# Shaping a nanobody against a winged helix regulator

One phenylalanine stands apart at this binding site: it sits on a strand, while the rest of the site is helical. It belongs to our target, a winged helix-turn-helix transcriptional regulator from Rhodocyclales.

Target: MDKTFFALSHPTRRALLERLAGGDLTIGEAADGLGDSPSQITKHVRILESAGLVARRREGRTHRLRFNAGPIDEALGWLGRQRAFWDGRLDALADYLDGQDRRDG

Starting nanobody: QVQLVESGGGLVQPGGSLRLSCVASGFVSRFSVVNWFRQAPGKEREFVAGVIWSNGSTYYADSVKGRFTVSRDDAKNTVYLQMNSLKPEDTGVYYCKRYEILRNESLWGQGTQVTVSS

Predicted complex (target, then binder):
């Protein structure tokens, strides 16, 4: 769960996932027009893989990325059950988690 | 671009039933949660029930469990709230809200009035 929210915290990573939701793509296809450097894209893809949101598949000499929505479904389930979660937004989630830590601490 | 419109509210006696609809004017992403909220006069808005679009999983506030059922119709971009065994304390304006996690975006509907009175 923590890796999923971290992966979703960056707009480039959300853009990559939105494109992959339309079907499997190469890294170059998924990143086209985002403006990030190749090294930044590589780092983002590794973060998405670590969260289980993206799987890589070799097809000949090409590597293709596939979106795995399972961790998204879990994140949405958790967000929907939070009693203080009014807005359902990632920034509101960050504020909620900060407030929870202070009260618990 | 996308708008949410609630309908189906009205005046009903205690013990009665109503079915609310929340219709989206455009595509609803599978990466969305659609929640129902309600607000009684002079009170704060409270969560009622919700559905995860991708798999249809539902969840409820304790005050409505066993009486209310939320569902969705993917083909019609519509979420329903079936309200049974209505009580006067269920009175309020009912709102639907959609949160799309990949865009980090929320949208609210305009609300529909539900009044439970003798």
């Amino acid at each position: 769960m923590d890796k999923t929210f971290f992966a979703l915290s960056h707009p480039t990573r959300r853009a990559l996932l939105e494109r992959l939701a339309g079907g499997d793509l190469t890294i170059g296809e998924a990143a086209d027009g985002l403006g990030d450097s190749p090294s930044q894209i590589t780092k983002h893809v590794r973060i998405l893989e670590s969260a289980g949101l993206v799987a890589r598949r070799r097809e000949g000499r090409t590597h293709r990325l596939r979106f795995n929505a399972g961790p998204i479904d879990e994140a949405l389930g958790w967000l929907g059950r939070q009693r203080a979660f009014w807005d359902g937004r990632l920034d509101a989630l960050a504020d909620y988690l900060d407030g929870q830590d202070r009260r618990d601490g | 671009q996308v708008q949410l419109v609630e309908s189906g509210g009205g005046l009903v006696q205690p013990g009665g039933s109503l079915r609310l609809s929340c219709v989206a004017s455009g595509f609803v992403s599978r990466f969305s949660v659609v929640n129902w909220f309600r607000q009684a006069p002079g009170k704060e808005r409270e969560f009622v029930a919700g559905v995860i679009w991708s798999n249809g999983s539902t969840y409820y506030a304790d005050s409505v469990k066993g009486r209310f059922t939320v569902s969705r119709d993917d083909a019609k971009n519509t979420v329903y709230l079936q309200m049974n065994s209505l009580k006067p304390e269920d009175t309020g304006v009912y709102y639907c809200k959609r949160y799309e996690i990949l865009r980090n975006e929320s949208l609210w509907g305009q609300g529909t009035q539900v009044t439970v009175s003798s």

All structures and binding changes here are computed, not measured. Numbering runs sequentially along each chain, with no antibody scheme. Mutations are always in the binder, and each variant is built on and compared with the incumbent, the best design so far.

## N35W

Problem: Does N35W improve predicted binding?

Solution: Yes, and it becomes the incumbent. In CDR1, N35 has no steady contact, whereas tryptophan reaches target L90. The larger ring probably buries more nonpolar surface, though neighboring contacts also shift.

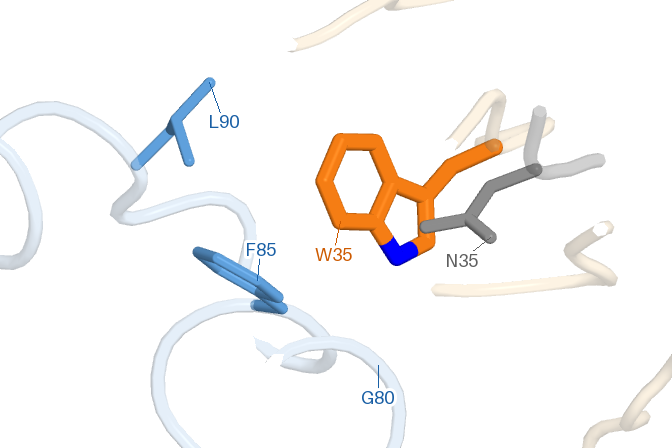
N35W near target G80, F85 and L90, with the old side chain gray, the new one orange and the target blue. The close-ups each come from a single predicted structure, whose polar contacts are dashed; the description keeps to bonds found in a majority of the models.

## F31A

Problem: Is the F31A variant predicted to be a stronger binder than the incumbent?

Solution: No, weaker. CDR1's F31 rests against target F67, A69 and I72, while alanine only grazes I72. This hydrophobic patch seems to need a larger side chain.

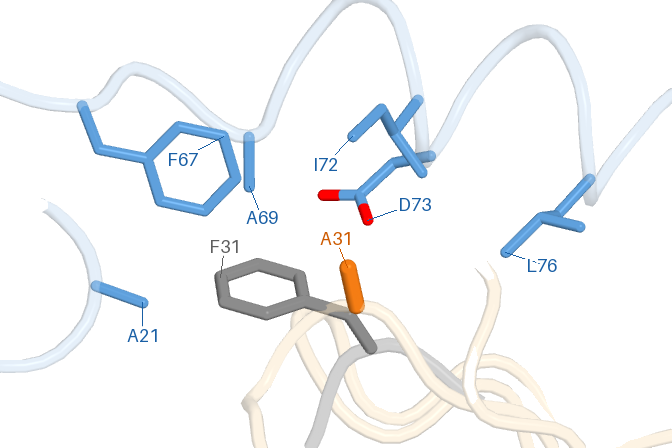
F31A with target F67, A69 and I72.

## S54N, Y59G and R103W

Problem: Does the S54N, Y59G, R103W variant gain or lose predicted affinity?

Solution: It loses a great deal. CDR2's N54 keeps the hydrogen bond to target D73, but G59 gives up the packing on target G80. In CDR3, W103 still meets target E18, with a hydrogen bond replacing the salt bridge. Either loss could contribute.

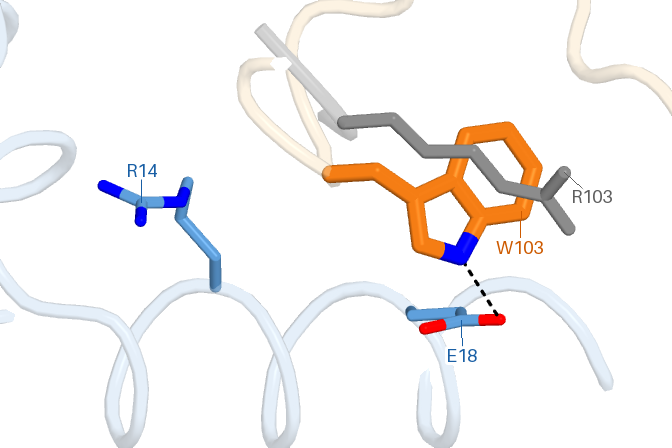
R103W with target R14 and E18.

## I101W

Problem: Could you tell me whether I101W improves predicted affinity?

Solution: No, it drops sharply. CDR3's I101 nestles against target L8 and L76. With tryptophan, the model cannot place the binder reliably, perhaps because the ring is too bulky.

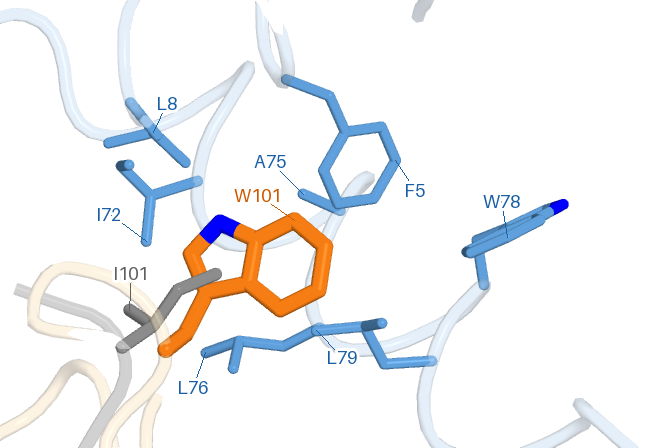
I101W laid onto the incumbent's pose, near target L8, I72 and L76.

## S106G

Problem: Does S106G represent an improvement in modelled binding?

Solution: No, it is neither better nor worse, so the incumbent stays. Glycine gives up most of this CDR3 serine's contact with target L90, and binder W35 also leaves L90. Those contacts appear dispensable.

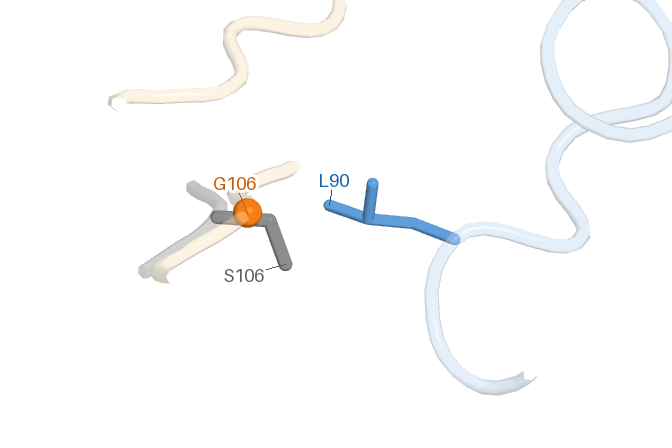
S106G beside target L90.

## S32T, I101L and S106R

Problem: Is the S32T, I101L, S106R variant expected to bind more strongly?

Solution: No, about equally, and it is not kept. CDR1 position 32 still just brushes target L76. L101 retains target L8 and L76 and adds I72, while R106 adds packing and a salt bridge with target D91. The contacts don't explain why no gain follows.

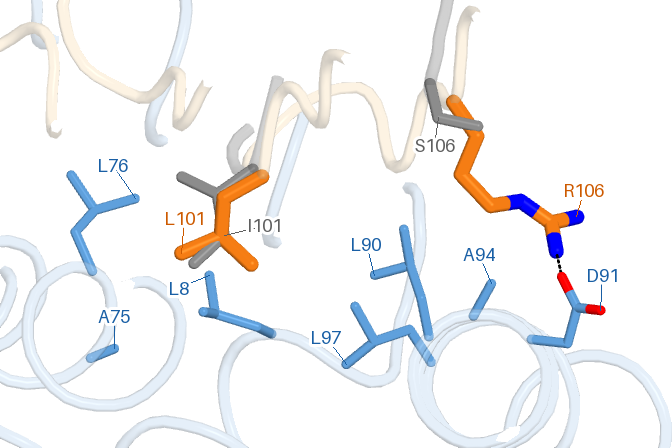
I101L and S106R with target L8, L76, L90 and D91.

## L102Y

Problem: Does L102Y gain or lose predicted affinity?

Solution: It loses heavily. Like the CDR3 leucine, tyrosine lies against target L17 and E18, and it adds a backbone hydrogen bond to target R14. Elsewhere, contacts move away from target L90. The cause is unclear, though the hydroxyl may suit these largely nonpolar surroundings poorly.

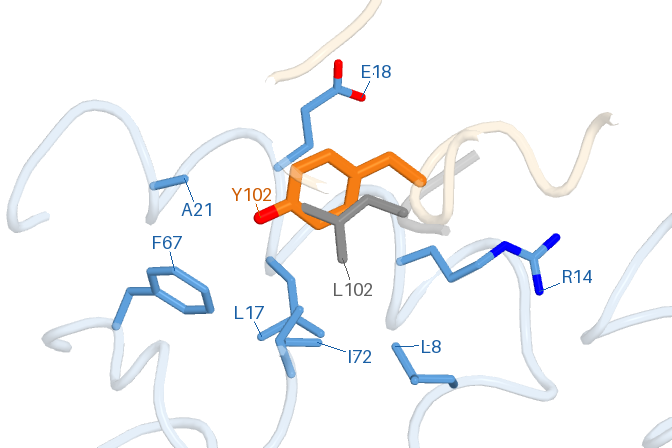
L102Y with target R14, L17 and E18.

## F31I, I52H and Y59S

Problem: Do F31I, I52H and Y59S together improve predicted affinity?

Solution: No, it falls steeply, and no dependable pose emerges. The original residues cover target F67, A69 and I72 (F31), L76 (CDR2's I52) and G80 (Y59). Each replacement is smaller or more polar, but none can be singled out.

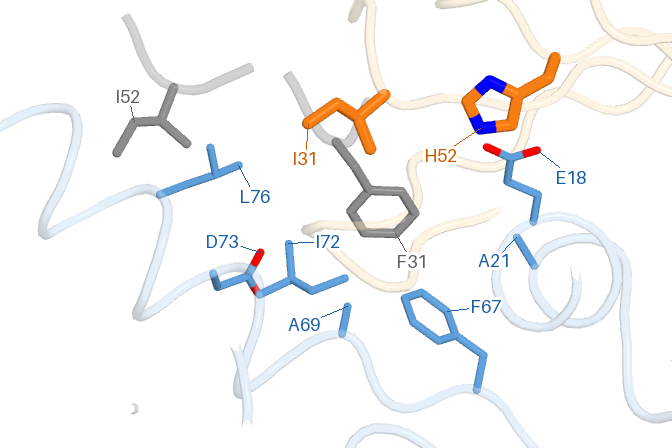
F31I and I52H near target F67, I72 and L76.

## Y59S, K97M and Y99R

Problem: Does the Y59S, K97M, Y99R variant improve modelled binding?

Solution: No, it is a large regression. S59 trades target G80 for W86. In CDR3, M97 only skims target L90, and R99 largely loses tyrosine's contacts with target L79, L90 and L93. The pose shifts and binder S54 loses target D73, so the damage spreads beyond the mutated positions.

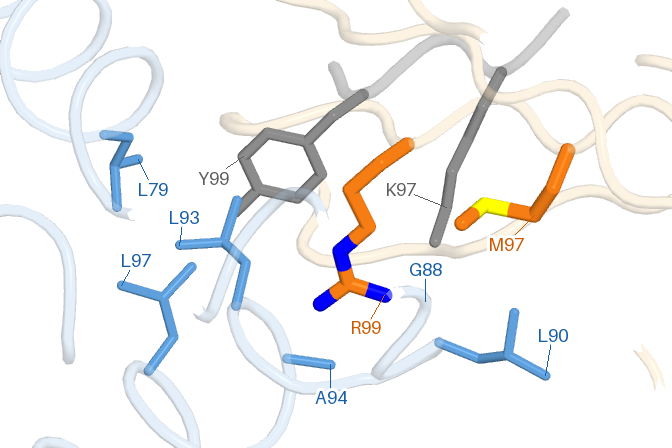
Y99R and K97M near target L79, L90 and L93.

## Y59W

Problem: Is the Y59W variant a stronger predicted binder?

Solution: Yes, and it takes over as incumbent. Tyrosine covers target G80, while tryptophan spans both G80 and R81. Glycine leaves the helix surface open, which plausibly suits a broad, flat ring. Binder W35 also moves from target L90 to G80, hydrogen bonding to its backbone.

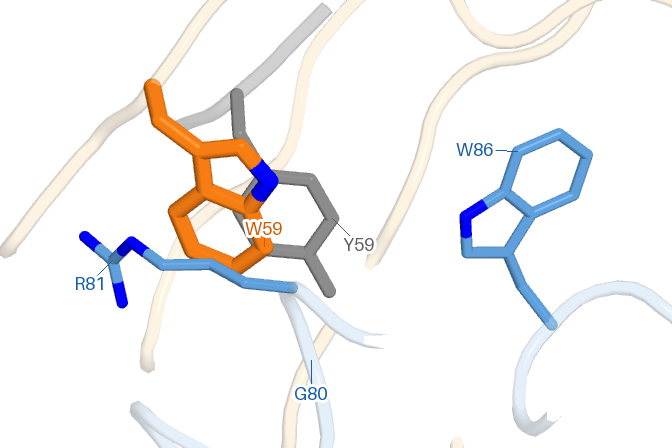
Y59W with target G80, R81 and W86.

## R103M

Problem: Does R103M gain or lose expected affinity?

Solution: It loses affinity. Arginine forms a salt bridge with target E18, which neutral methionine hardly reaches. No other contact changes, so the charge pair is the likely reason.

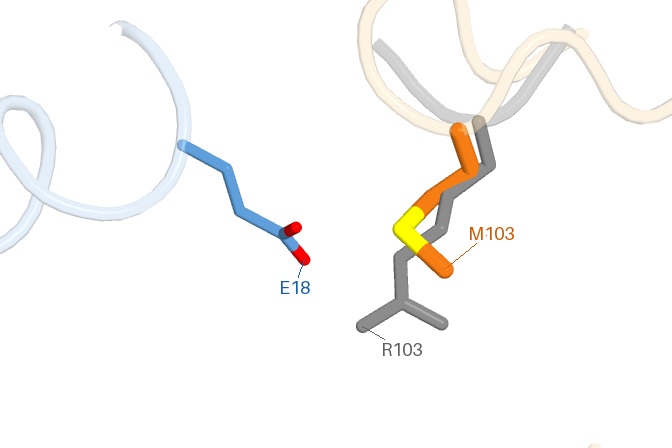
R103M beside target E18.

## L102F

Problem: Can you say whether L102F improves predicted affinity?

Solution: Yes, it improves, giving a new incumbent. Phenylalanine keeps target L17 and E18, extends to L8, F67 and I72, and makes a backbone hydrogen bond to R14. It seems to fill a hydrophobic pocket. Tyrosine's poor showing, in an earlier background, suggests the ring is best without a hydroxyl.

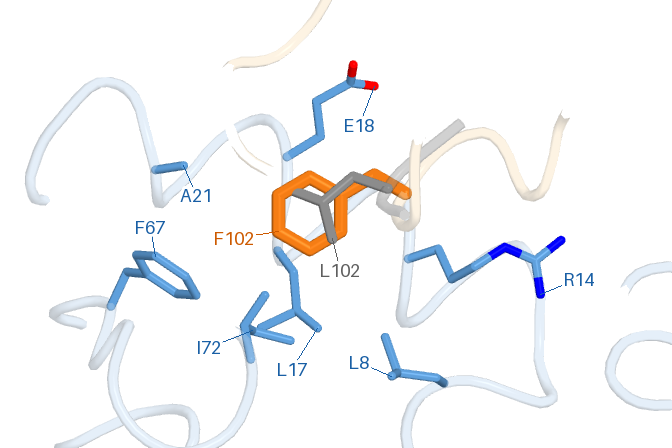
L102F among target L8, L17, F67 and I72.

## S54R

Problem: Does S54R represent an improvement in predicted binding?

Solution: No, binding is about level, and serine stays. The hydrogen bond to target D73 becomes a salt bridge. The cost of desolvating and ordering a long arginine may offset the attraction.

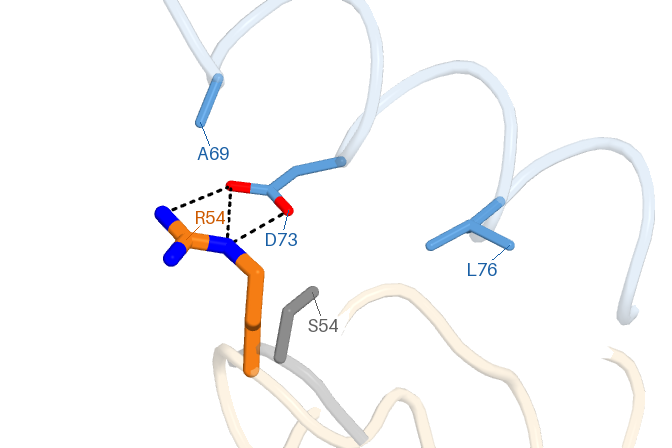
S54R with target A69, D73 and L76.

## S54N, W59M and F102M

Problem: Is the S54N, W59M, F102M variant modelled as a stronger binder?

Solution: No, far weaker. N54 holds target D73 and M59 still touches target G80 and R81, but M102 loses target L8, I72 and the bond to R14. Swapping rings for flexible chains may loosen the fit, though the mutations' effects cannot be separated.

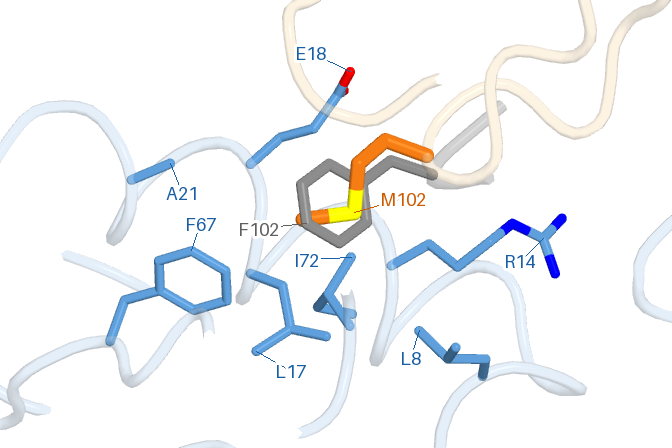
F102M among target L8, L17, F67 and I72.

## V28H, S32F and V33I

Problem: Does the V28H, S32F, V33I variant gain or lose predicted affinity?

Solution: It gains, and all three CDR1 mutations join the incumbent. H28 newly brushes target E18, and F32, like serine, only grazes target L76. I33 keeps L76 and exchanges target G80 for L79. Binder N55 gains target D73, and K97 bonds to the backbone of target W86. Better hydrophobic packing is plausible, but the credit belongs to the set.

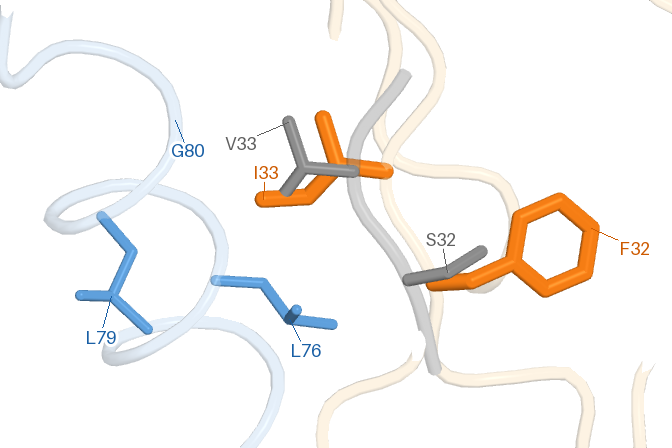
V33I and S32F near target L76, L79 and G80.

## W59Y

Problem: Would you tell me whether W59Y improves expected affinity?

Solution: No, it drops. Tyrosine keeps target R81 but loses G80, and binder W35 and K97 lose their hydrogen bonds to the target backbone. The wider ring appears to support its neighbors too.

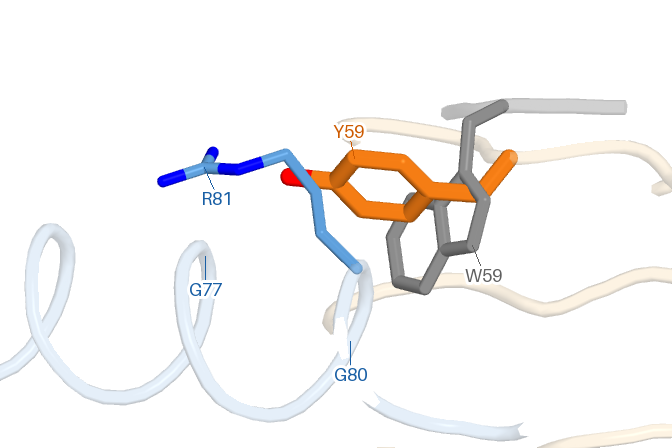
W59Y with target G77, G80 and R81.

## F102L

Problem: Does F102L improve modelled binding?

Solution: No, it is a regression. Leucine retains target L17 and E18 but loses L8, F67, I72 and the bond to R14, consistent with an underfilled pocket.

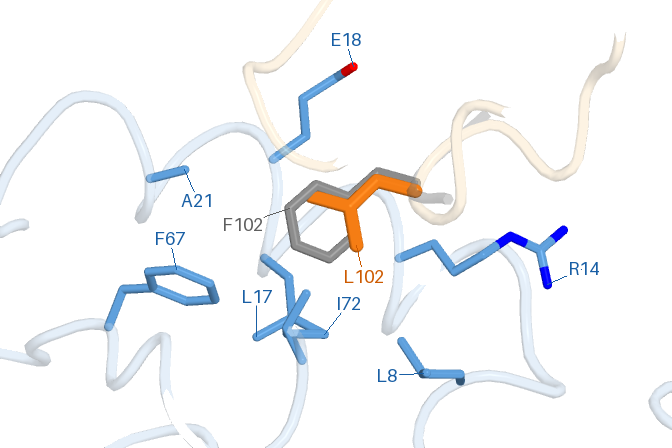
F102L among target L8, L17, F67 and I72.

## T58S

Problem: Is the T58S variant predicted to bind more strongly?

Solution: No, it is equivalent, and the incumbent stands. Either residue at this CDR2 position scarcely touches target R81, so threonine's methyl group probably matters little.

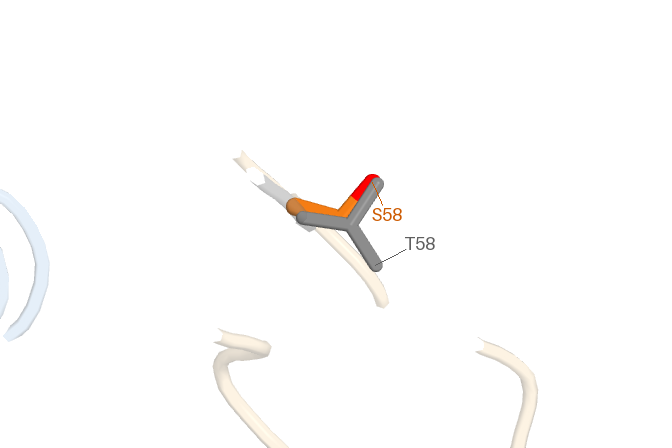
T58S, with no target residue close enough to draw.

## What this target wants

The best design carries V28H, S32F, V33I, N35W, Y59W and L102F. It is predicted to bind far better than the start, with a confidently modelled interface.

Final nanobody: QVQLVESGGGLVQPGGSLRLSCVASGFHSRFFIVWWFRQAPGKEREFVAGVIWSNGSTWYADSVKGRFTVSRDDAKNTVYLQMNSLKPEDTGVYYCKRYEIFRNESLWGQGTQVTVSS

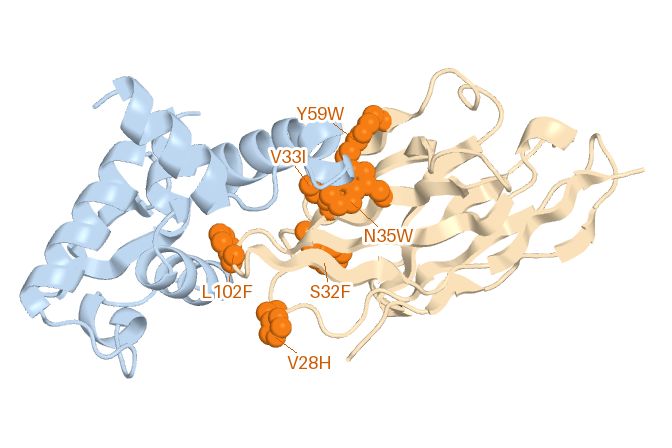
The final complex, with the target pale blue, the binder pale orange and side chains that differ from the start as orange spheres.

The predictions favor phenylalanines at binder positions 31 and 102, covering the hydrophobic surface around target F67 and I72. Aliphatic side chains at 33, 52 and 101 meet target L76. Tryptophans at 35 and 59 lie against target G80, while binder Y99, F37 and F47 add aromatic contacts with target F85 and W86.

Among polar contacts, the predictions favor arginine at binder 103 opposite target E18, and serine suffices at 54 opposite target D73. Extra salt bridges from 54 or 106 bring no computed gain. They argue against shrinking 31, 59 or 102, removing the charge at 103, and placing tryptophan at 101 or tyrosine at 102.